# Recognition of a Flat, Mixed Surface on a VRR-NUC Domain by a Nanobody

The surface in this study is a patchwork. One side is a target helix offering Lys89, Ile92, Ala93, Ile96 and Asp97, greasy in the middle and charged at the edges. Beside it lies a loop rich in glycine, Gly67 to His70, where exposed backbone matters as much as side chains. A strand bearing Tyr101 and Val104 adds to the floor, and a second loop, Gly121 to Thr126, closes the far side with Leu123 and Leu124.

The target is the VRR-NUC domain-containing protein from *Psychrobacter*, a member of a nuclease family. The binder is a nanobody, a single antibody domain, numbered sequentially along the chain shown. Both the structures and the effects on binding described here were calculated; none was measured in a laboratory.

Target sequence: MPAKSEDDIQISIIKWAVLQKYKGRTLDYYIVHVPNGGYRKGREGAKLKRMGVQAGYPDLILDIPKGGYHGLRIELKKPKGSVTRDNQKQRIAALIDEGYYAEVCKGFQDTTQTIKRYMAGELLITDKQGEYCD

Starting nanobody: QVQLQESGGGLVQAGGSLRLSCAASGTTVSFIVSGWYRQAPGKQREWVAGINNKGSANYADFVKGRFTISRDNAKNTVFLQMNSLKPEDTAVYYCNRGYREDYRIVAPWGKGTQVTVSS

Modelled complex:
Amino acid sequence: MPAKSEDDIQISIIKWAVLQKYKGRTLDYYIVHVPNGGYRKGREGAKLKRMGVQAGYPDLILDIPKGGYHGLRIELKKPKGSVTRDNQKQRIAALIDEGYYAEVCKGFQDTTQTIKRYMAGELLITDKQGEYCD
Amino acid sequence: QVQLQESGGGLVQAGGSLRLSCAASGTTVSFIVSGWYRQAPGKQREWVAGINNKGSANYADFVKGRFTISRDNAKNTVFLQMNSLKPEDTAVYYCNRGYREDYRIVAPWGKGTQVTVSS
């Protein structure tokens, strides 16, 4: 396998989602990728902006309401060395205020555990420090 | 710290109704989402219903239109109206309510209230 990229981690999450049943389908049916990765120059980059690409929008959309949330939004990061940028924080805060569950997830395990807790109907996935204070 | 207290549980015959309340104290935070969970003996805690700060409500499939979640912002209280109760609804019911802190959600749990439905 080549070295894991953020894209490779996301592919693994989708492969995992194919194995998760939900209402006669698999979970991947309800997960939408926001195409905001990779380097783009010139006409392609300008076209994507005119088509409504939004800097800082979370990478993954799960369109199943649970726990009082309208849906789940995930900003996917590599496990190490990643930083949540100000525009990402602003998007996450705005989505939370609009009734979505939005969170930064670092790597495959963090992301799939977040999705599992969300799908179980847990109202909140406590911040990762709060879980250890119980 | 935010504290949540459930009330309104008790013993009721099948087919009956109960109204649960969850009051918040120790805070003036604006809850963006509030919900009810339940746990029967020997089972995992399961989500029942949730309501967001826009008044939009979601329910677990087993509710089947029998339960209604609502809010009273003036009293900082969330309610669960439970109609057509069944013995299978017997559980401790917990309130869990979340508020935004920076770009994260903090969600304390209540202490729970017992609901017992006799046949």
């Amino acid at each position: 396998m080549p070295a894991k990229s953020e894209d490779d981690i996301q592919i693994s999450i989708i492969k995992w989602a194919v194995l998760q049943k939900y209402k006669g389908r698999t979970l991947d049916y309800y997960i939408v990728h926001v195409p905001n990765g990779g380097y783009r120059k010139g006409r392609e980059g300008a076209k994507l902006k005119r088509m409504g690409v939004q800097a800082g929008y979370p990478d993954l959309i799960l369109d199943i309401p649970k726990g009082g949330y309208h849906g789940l939004r995930i900003e996917l990061k590599k496990p190490k060395g990643s930083v949540t940028r100000d525009n990402q924080k602003q998007r996450i805060a705005a989505l939370i205020d609009e009734g979505y569950y939005a969170e930064v997830c670092k790597g495959f395990q963090d992301t799939t555990q977040t999705i599992k807790r969300y799908m179980a109907g847990e109202l909140l996935i406590t911040d990762k420090q709060g879980e250890y204070c119980d | 710290q935010v504290q949540l207290q459930e009330s309104g549980g008790g013993l009721v015959q099948a087919g009956g109704s109960l109204r649960l309340s969850c009051a918040a104290s120790g805070t003036t935070v604006s809850f963006i989402v509030s919900g009810w969970y339940r746990q029967a003996p020997g089972k995992q805690r399961e989500w029942v219903a949730g309501i967001n700060n826009k008044g939009s409500a979601n329910y677990a499939d087993f509710v089947k239109g029998r339960f209604t979640i609502s809010r009273d912002n003036a009293k900082n209280t969330v309610f669960l109206q439970m109609n057509s109760l069944k013995p299978e609804d017997t559980a401790v019911y917990y309130c869990n309510r979340g508020y935004r802190e920076d770009y994260r959600i903090v969600a304390p749990w209540g202490k729970g209230t017992q609901v017992t439905v006799s046949s």

In the starting model, the first binder loop (CDR1) placed Ile32 on target Ile96 and Val33 on Gly68, Tyr69 and Leu123. In the second loop (CDR2), Asn52 hydrogen-bonded to His70. The third (CDR3) supplied Arg100, paired with Asp97, along with Tyr103 on Lys89 and Ile92, and Ile105 on Tyr69, Ile96 and Tyr101. Framework residues Tyr37 and Trp47 leaned on the glycine-bearing loops. Each mutant below is compared with the parent sequence, the best design up to that point.

## 1. Asn52Gln

Asn52, in CDR2, hydrogen-bonded to the target's His70. The replacement kept the amide but lengthened the side chain. The mutant was predicted to improve binding, and it became the new parent sequence. Gln52 now hydrogen-bonded to the backbone of Gly68 and packed against that glycine. The extra length probably helped the amide reach exposed backbone.

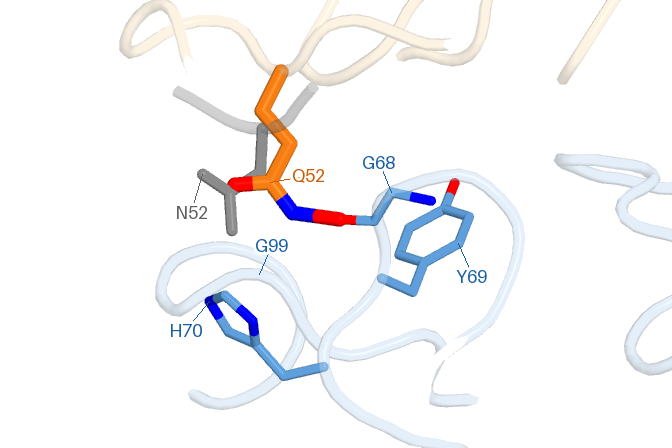
Asn52Gln, with the old side chain in gray, the new one in orange and target residues Gly68, Tyr69, His70 and Gly99 in blue. The close-ups each come from a single predicted structure, whose polar contacts are dashed; the text follows the consensus of the predictions, so the two can differ.

## 2. Tyr103Leu

Tyr103, in CDR3, lay against Lys89, Ile92 and Val104 of the target. Leucine is also hydrophobic, but has no ring. By the model, this mutant was less likely to bind, and the parent was kept. Leu103 still met Lys89 and Ile92, but not Val104. The pose moved: Lys54 gained a salt bridge with Glu98, while Trp47 and Gln52 lost packing on Gly121 and Gly68. Losing the broad aromatic face may have cost more than the new contacts returned.

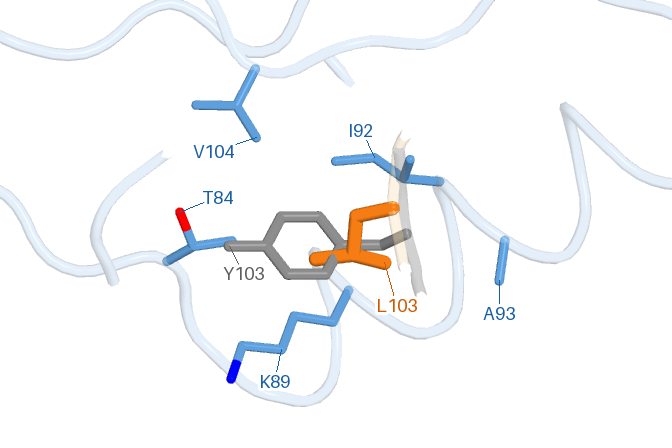
Tyr103Leu, drawn with target residues Thr84, Lys89, Ile92, Ala93 and Val104.

## 3. Asp102Ser

Asp102, also in CDR3, sat at the rim of the interface, only grazing the target's Ala93. The replacement removed its negative charge and shortened it. Affinity was expected to stay about the same, so the parent was retained. Ser102 grazed Ala93 just as lightly, which fits a residue that contributes little directly.

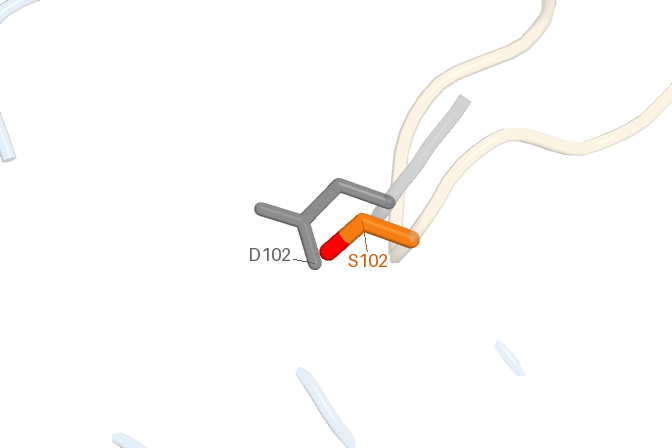
Asp102Ser, at a position with no target residue close enough to be drawn.

## 4. Arg97Asn/Ala107Trp

Two CDR3 residues changed together. Arg97 had no lasting contact with the target. Ala107 packed on Leu124, and its backbone hydrogen-bonded to Thr126. The double mutant was expected to reduce affinity severely, and it was not carried forward. The model could not place either new side chain reliably. Tryptophan's bulk may have been hard to fit where alanine had sat close to the target, but the pair was never separated, so neither replacement can be blamed alone.

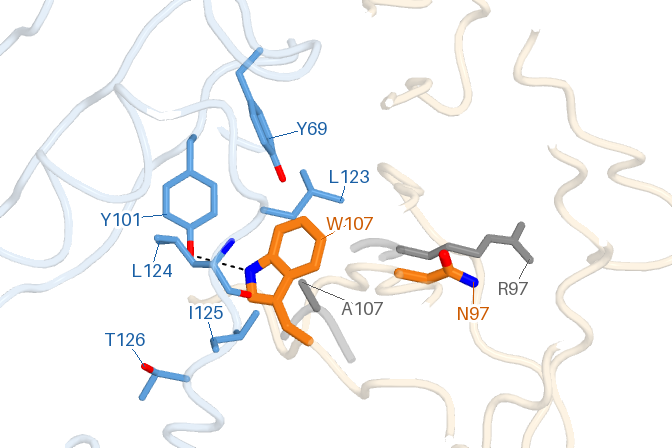
Arg97Asn/Ala107Trp, drawn with target residues Tyr69, Tyr101, Leu123, Leu124, Ile125 and Thr126.

## 5. Ile105Thr

Ile105, near the end of CDR3, was in contact with Tyr69, Ile96 and Tyr101 of the target. Threonine is smaller and carries a hydroxyl. This replacement was predicted to impair binding badly, and the parent stayed in place. No dependable position emerged for Thr105. A likely reason is that a smaller, more polar group is a poor substitute on a largely hydrophobic and aromatic patch.

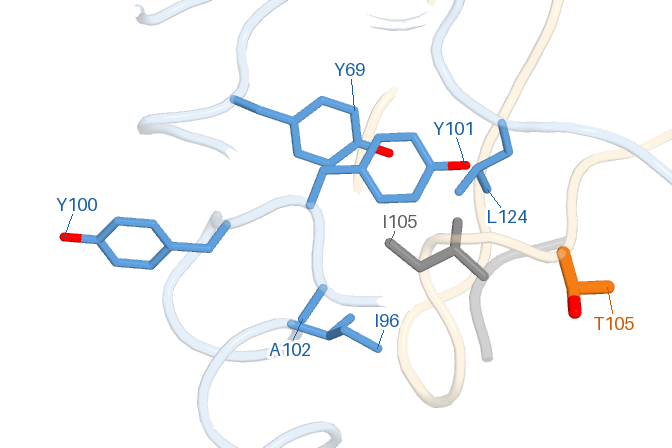
Ile105Thr, with the mutant laid onto the parent's pose, near target residues Tyr69, Ile96, Tyr100, Tyr101, Ala102 and Leu124.

## 6. Asn96Gly

Asn96, at the start of CDR3, made only light contact with the target's Leu124. Glycine removed the side chain altogether. The model expected this to hurt binding greatly, and the parent was kept. The mutant's placement was not trustworthy. So slight a lost contact does not explain so large an effect; added flexibility in the loop is one possibility.

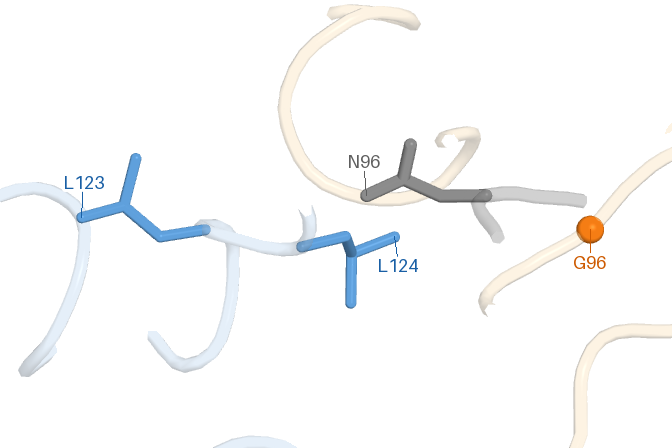
Asn96Gly, drawn with target residues Leu123 and Leu124.

## 7. Gly98Leu/Val106Tyr

Gly98 and Val106 are both in CDR3, and each touched the target only lightly, at Leu124 and Thr126 respectively. Both replacements added considerable bulk. The double mutant was far less likely to bind, by the model, and was set aside. Neither Leu98 nor Tyr106 could be positioned with confidence. Crowding is a reasonable suspicion, though the pair does not show which side chain was responsible.

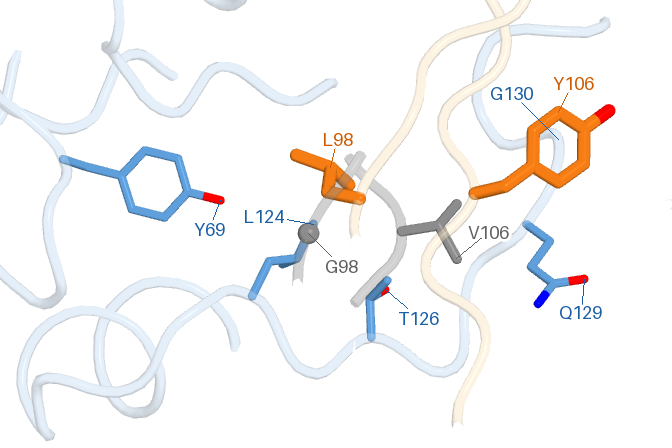
Gly98Leu/Val106Tyr, drawn with target residues Tyr69, Leu124, Thr126, Gln129 and Gly130.

## 8. Tyr103His

Tyr103 again, packed on Lys89, Ile92 and Val104, was replaced by a smaller, more polar ring. Little change in affinity was predicted, and the parent was retained. His103 kept Lys89 and Ile92 but not Val104. As the pose shifted, Ile32 packed on Ile96 and Trp109 on Ile125, while Trp47, Gln52 and Ala107 gave up contacts. An aromatic ring of either kind may be enough here.

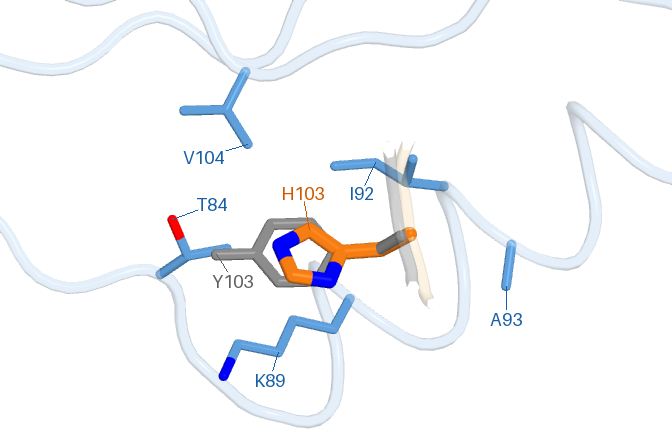
Tyr103His, drawn with target residues Thr84, Lys89, Ile92, Ala93 and Val104.

## 9. Arg100Leu/Val106Lys

Arg100, in CDR3, packed on Ala93, Ile96 and Asp97 and formed a salt bridge with Asp97. Val106 only brushed Thr126. The double mutant was predicted to impair binding, and the parent remained. Neither new side chain had a reliable placement. Leucine cannot pair with the acidic Asp97, which may account for part of the loss, but the lysine at 106 could have contributed too.

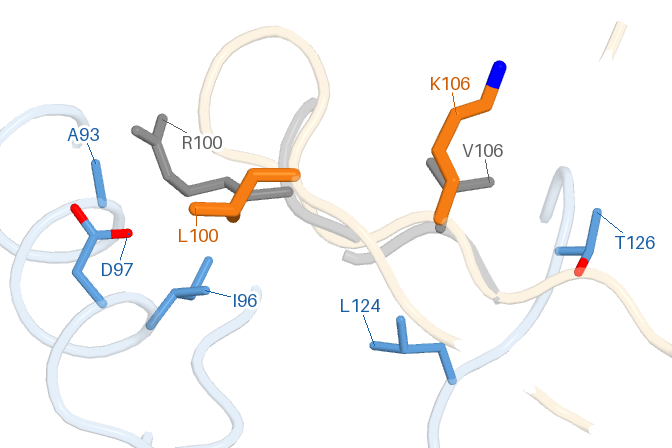
Arg100Leu/Val106Lys, with the mutant laid onto the parent's pose, near target residues Ala93, Ile96, Asp97, Leu124 and Thr126.

## 10. Asn58Tyr/Asn96Tyr

Asn58, in CDR2, barely met the target's Gly68, and Asn96, in CDR3, barely met Leu124. Both became tyrosine. The double mutant was expected to enhance affinity, and it became the parent sequence. Tyr58 now packed on Pro65, Gly68 and His70 and hydrogen-bonded to His70; Tyr96 hydrogen-bonded to the backbone of Gly67. The pose also shifted, bringing Ile32 onto Ile96. Tyrosine's large ring and hydroxyl suit a surface that mixes packing with polar groups, although the gain cannot be divided between the two positions.

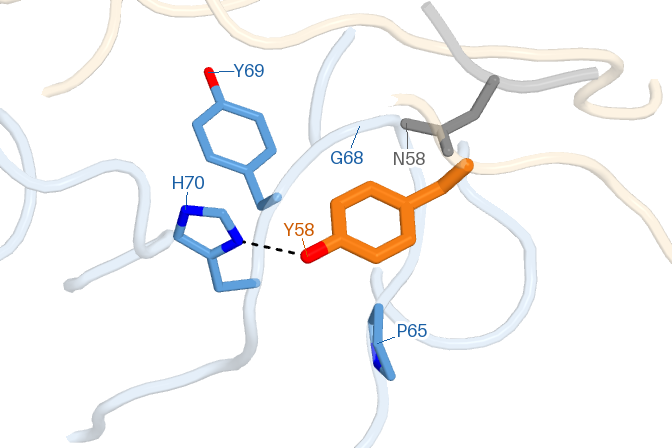
Asn58Tyr of the double mutant, drawn with target residues Pro65, Gly68, Tyr69 and His70.

## 11. Tyr103Trp

In the new parent, Tyr103 rested on Lys89 and Ile92. Tryptophan offered a larger ring system. The model saw no real difference in binding, so the parent stayed. Trp103 kept both contacts and added Val104. The extra surface brought no predicted benefit, perhaps because the tyrosine ring already covered what mattered.

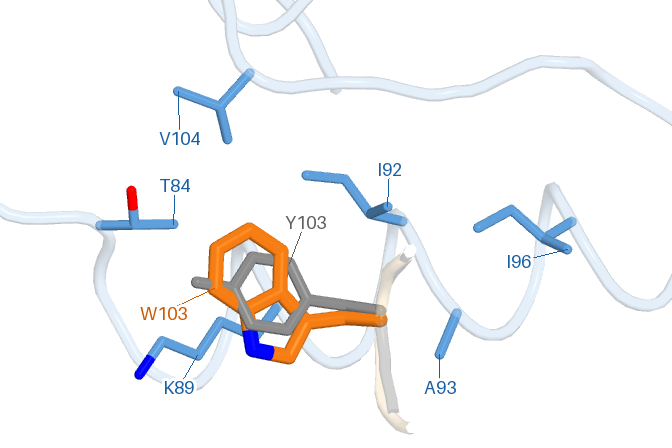
Tyr103Trp, drawn with target residues Thr84, Lys89, Ile92, Ala93, Ile96 and Val104.

## 12. Val33Gly

Val33, in CDR1, packed on the target's Gly68 and Tyr69. Glycine left nothing to fill that space. The mutant was predicted to bind much more weakly, and it was rejected. Gly33 only grazed Leu124, while Ile32 lost Ile96 and Gln52 lost Gly99. Without the valine side chain, this part of the interface probably lost hydrophobic support.

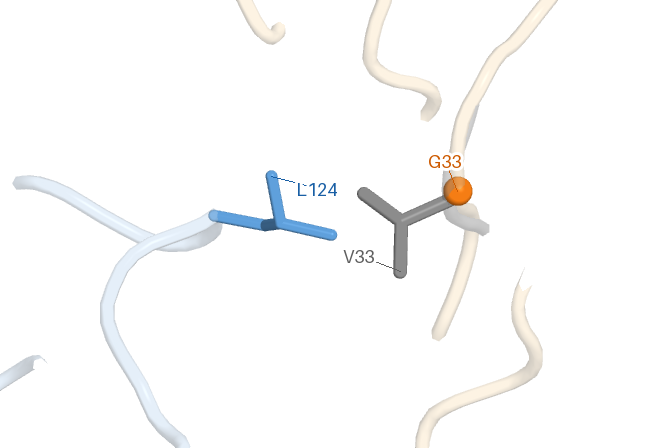
Val33Gly, with the old binder laid onto the new pose, near target residue Leu124.

## 13. Gln52Asn

Gln52 hydrogen-bonded to the backbone of Gly68 and Gly99 and packed on His70 and Gly99. The replacement restored the shorter asparagine of the starting design. It was expected to hurt binding, and glutamine was kept. Asn52 barely touched Gly68 and His70, and Tyr58 lost its contacts with His70. The shorter side chain probably could not reach as well.

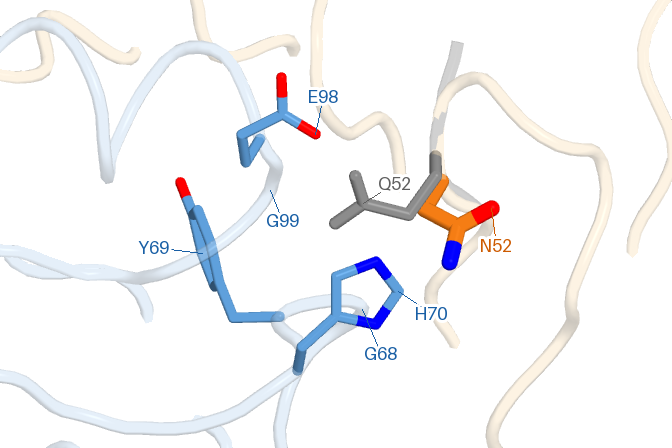
Gln52Asn, drawn with target residues Gly68, Tyr69, His70, Glu98 and Gly99.

## 14. Gly98Ala

Gly98, in CDR3, came only marginally near the target's Tyr69. Alanine added a single methyl group. This mutant was more likely to bind, by the model, and became the parent sequence. Ala98 touched Tyr69 no more firmly, though Tyr37 gained packing on Leu124. The contacts explain little of the gain; alanine's less flexible backbone may have steadied the loop.

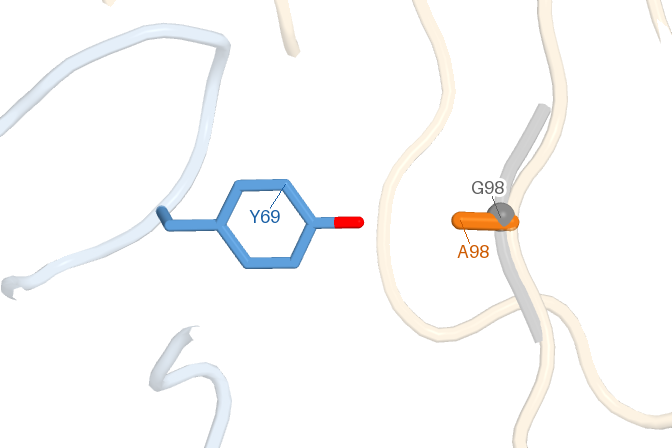
Gly98Ala, drawn with target residue Tyr69.

## 15. Tyr96Gln

Tyr96 hydrogen-bonded to the backbone of Gly67 and packed on Leu124. Glutamine stayed polar but lost the ring. The replacement was predicted to impair binding, and tyrosine was retained. Gln96 packed on Leu123 instead, without the Gly67 bond. The pose shifted, and Tyr58 no longer packed on Pro65. Glutamine probably could not match tyrosine's combination of aromatic surface and hydroxyl.

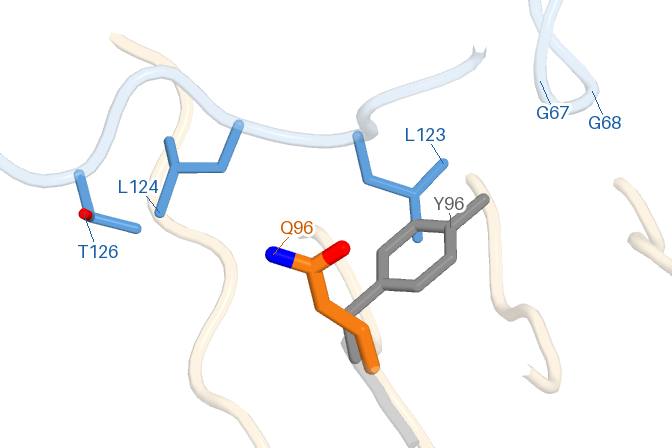
Tyr96Gln, drawn with target residues Gly67, Gly68, Leu123, Leu124 and Thr126.

## 16. Ile105Lys

Ile105 still packed on Tyr69, Ile96 and Tyr101. Lysine put a positive charge there. Affinity was expected to fall drastically, and the parent was kept. Lys105 found no stable partner. The binder shifted, and Asp61 formed a salt bridge with the target's Lys23, but Ile32 lost Ile96 and Gln52 lost its bond to His70. A charged group is likely to be poorly accommodated against this hydrophobic patch.

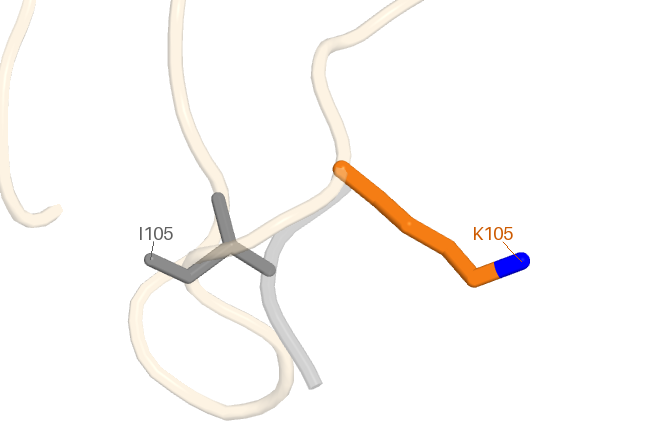
Ile105Lys, with the old binder laid onto the new pose and no target residue close enough to be drawn.

## The final design and what this target wants

The best design was the mutant from trial 14, which carries Asn52Gln, Asn58Tyr, Asn96Tyr and Gly98Ala. It was predicted to bind far better than the starting nanobody, though the modelled interface deserves only moderate confidence.

Final nanobody: QVQLQESGGGLVQAGGSLRLSCAASGTTVSFIVSGWYRQAPGKQREWVAGIQNKGSAYYADFVKGRFTISRDNAKNTVFLQMNSLKPEDTAVYYCYRAYREDYRIVAPWGKGTQVTVSS

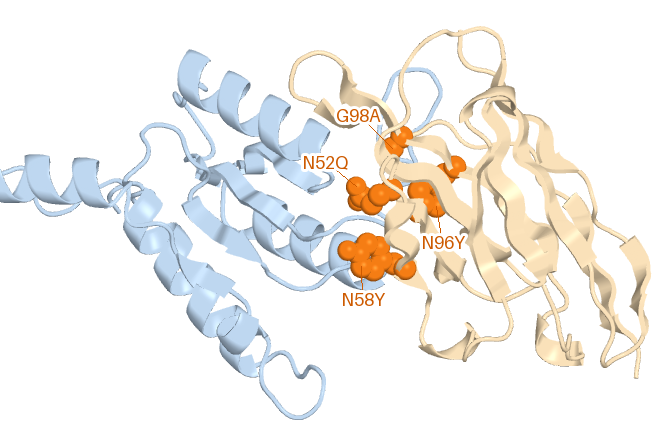
The whole final complex, with the target in pale blue, the binder in pale orange and the side chains that differ from the start as orange spheres.

The predictions favor a hydrophobic core with polar reach around it. Position 105 should stay isoleucine or something similarly greasy, since both threonine and lysine were expected to be very damaging beside Tyr69, Ile96 and Tyr101. Position 33 needs a real side chain; valine served, and glycine did not. Position 103 favors an aromatic ring over leucine, but tyrosine, histidine and tryptophan were predicted to perform alike.

Around the glycine-bearing loops, reach matters. At 52, glutamine was favored over asparagine in both directions of exchange. At 96, tyrosine was favored over glutamine, and glycine fared badly in an earlier parent. Tyr58 makes plausible contacts with Pro65, Gly68 and His70, but its own contribution was never isolated.

Arg100 is worth keeping opposite the acidic Asp97, though its loss was tested only alongside a change at 106. At 98, alanine was favored over glycine; leucine failed only in combination, so bulk there is a risk rather than a proven fault. The same caution applies to large residues at 107, and to tyrosine or lysine at 106. Position 102, at the rim, appears tolerant of at least serine.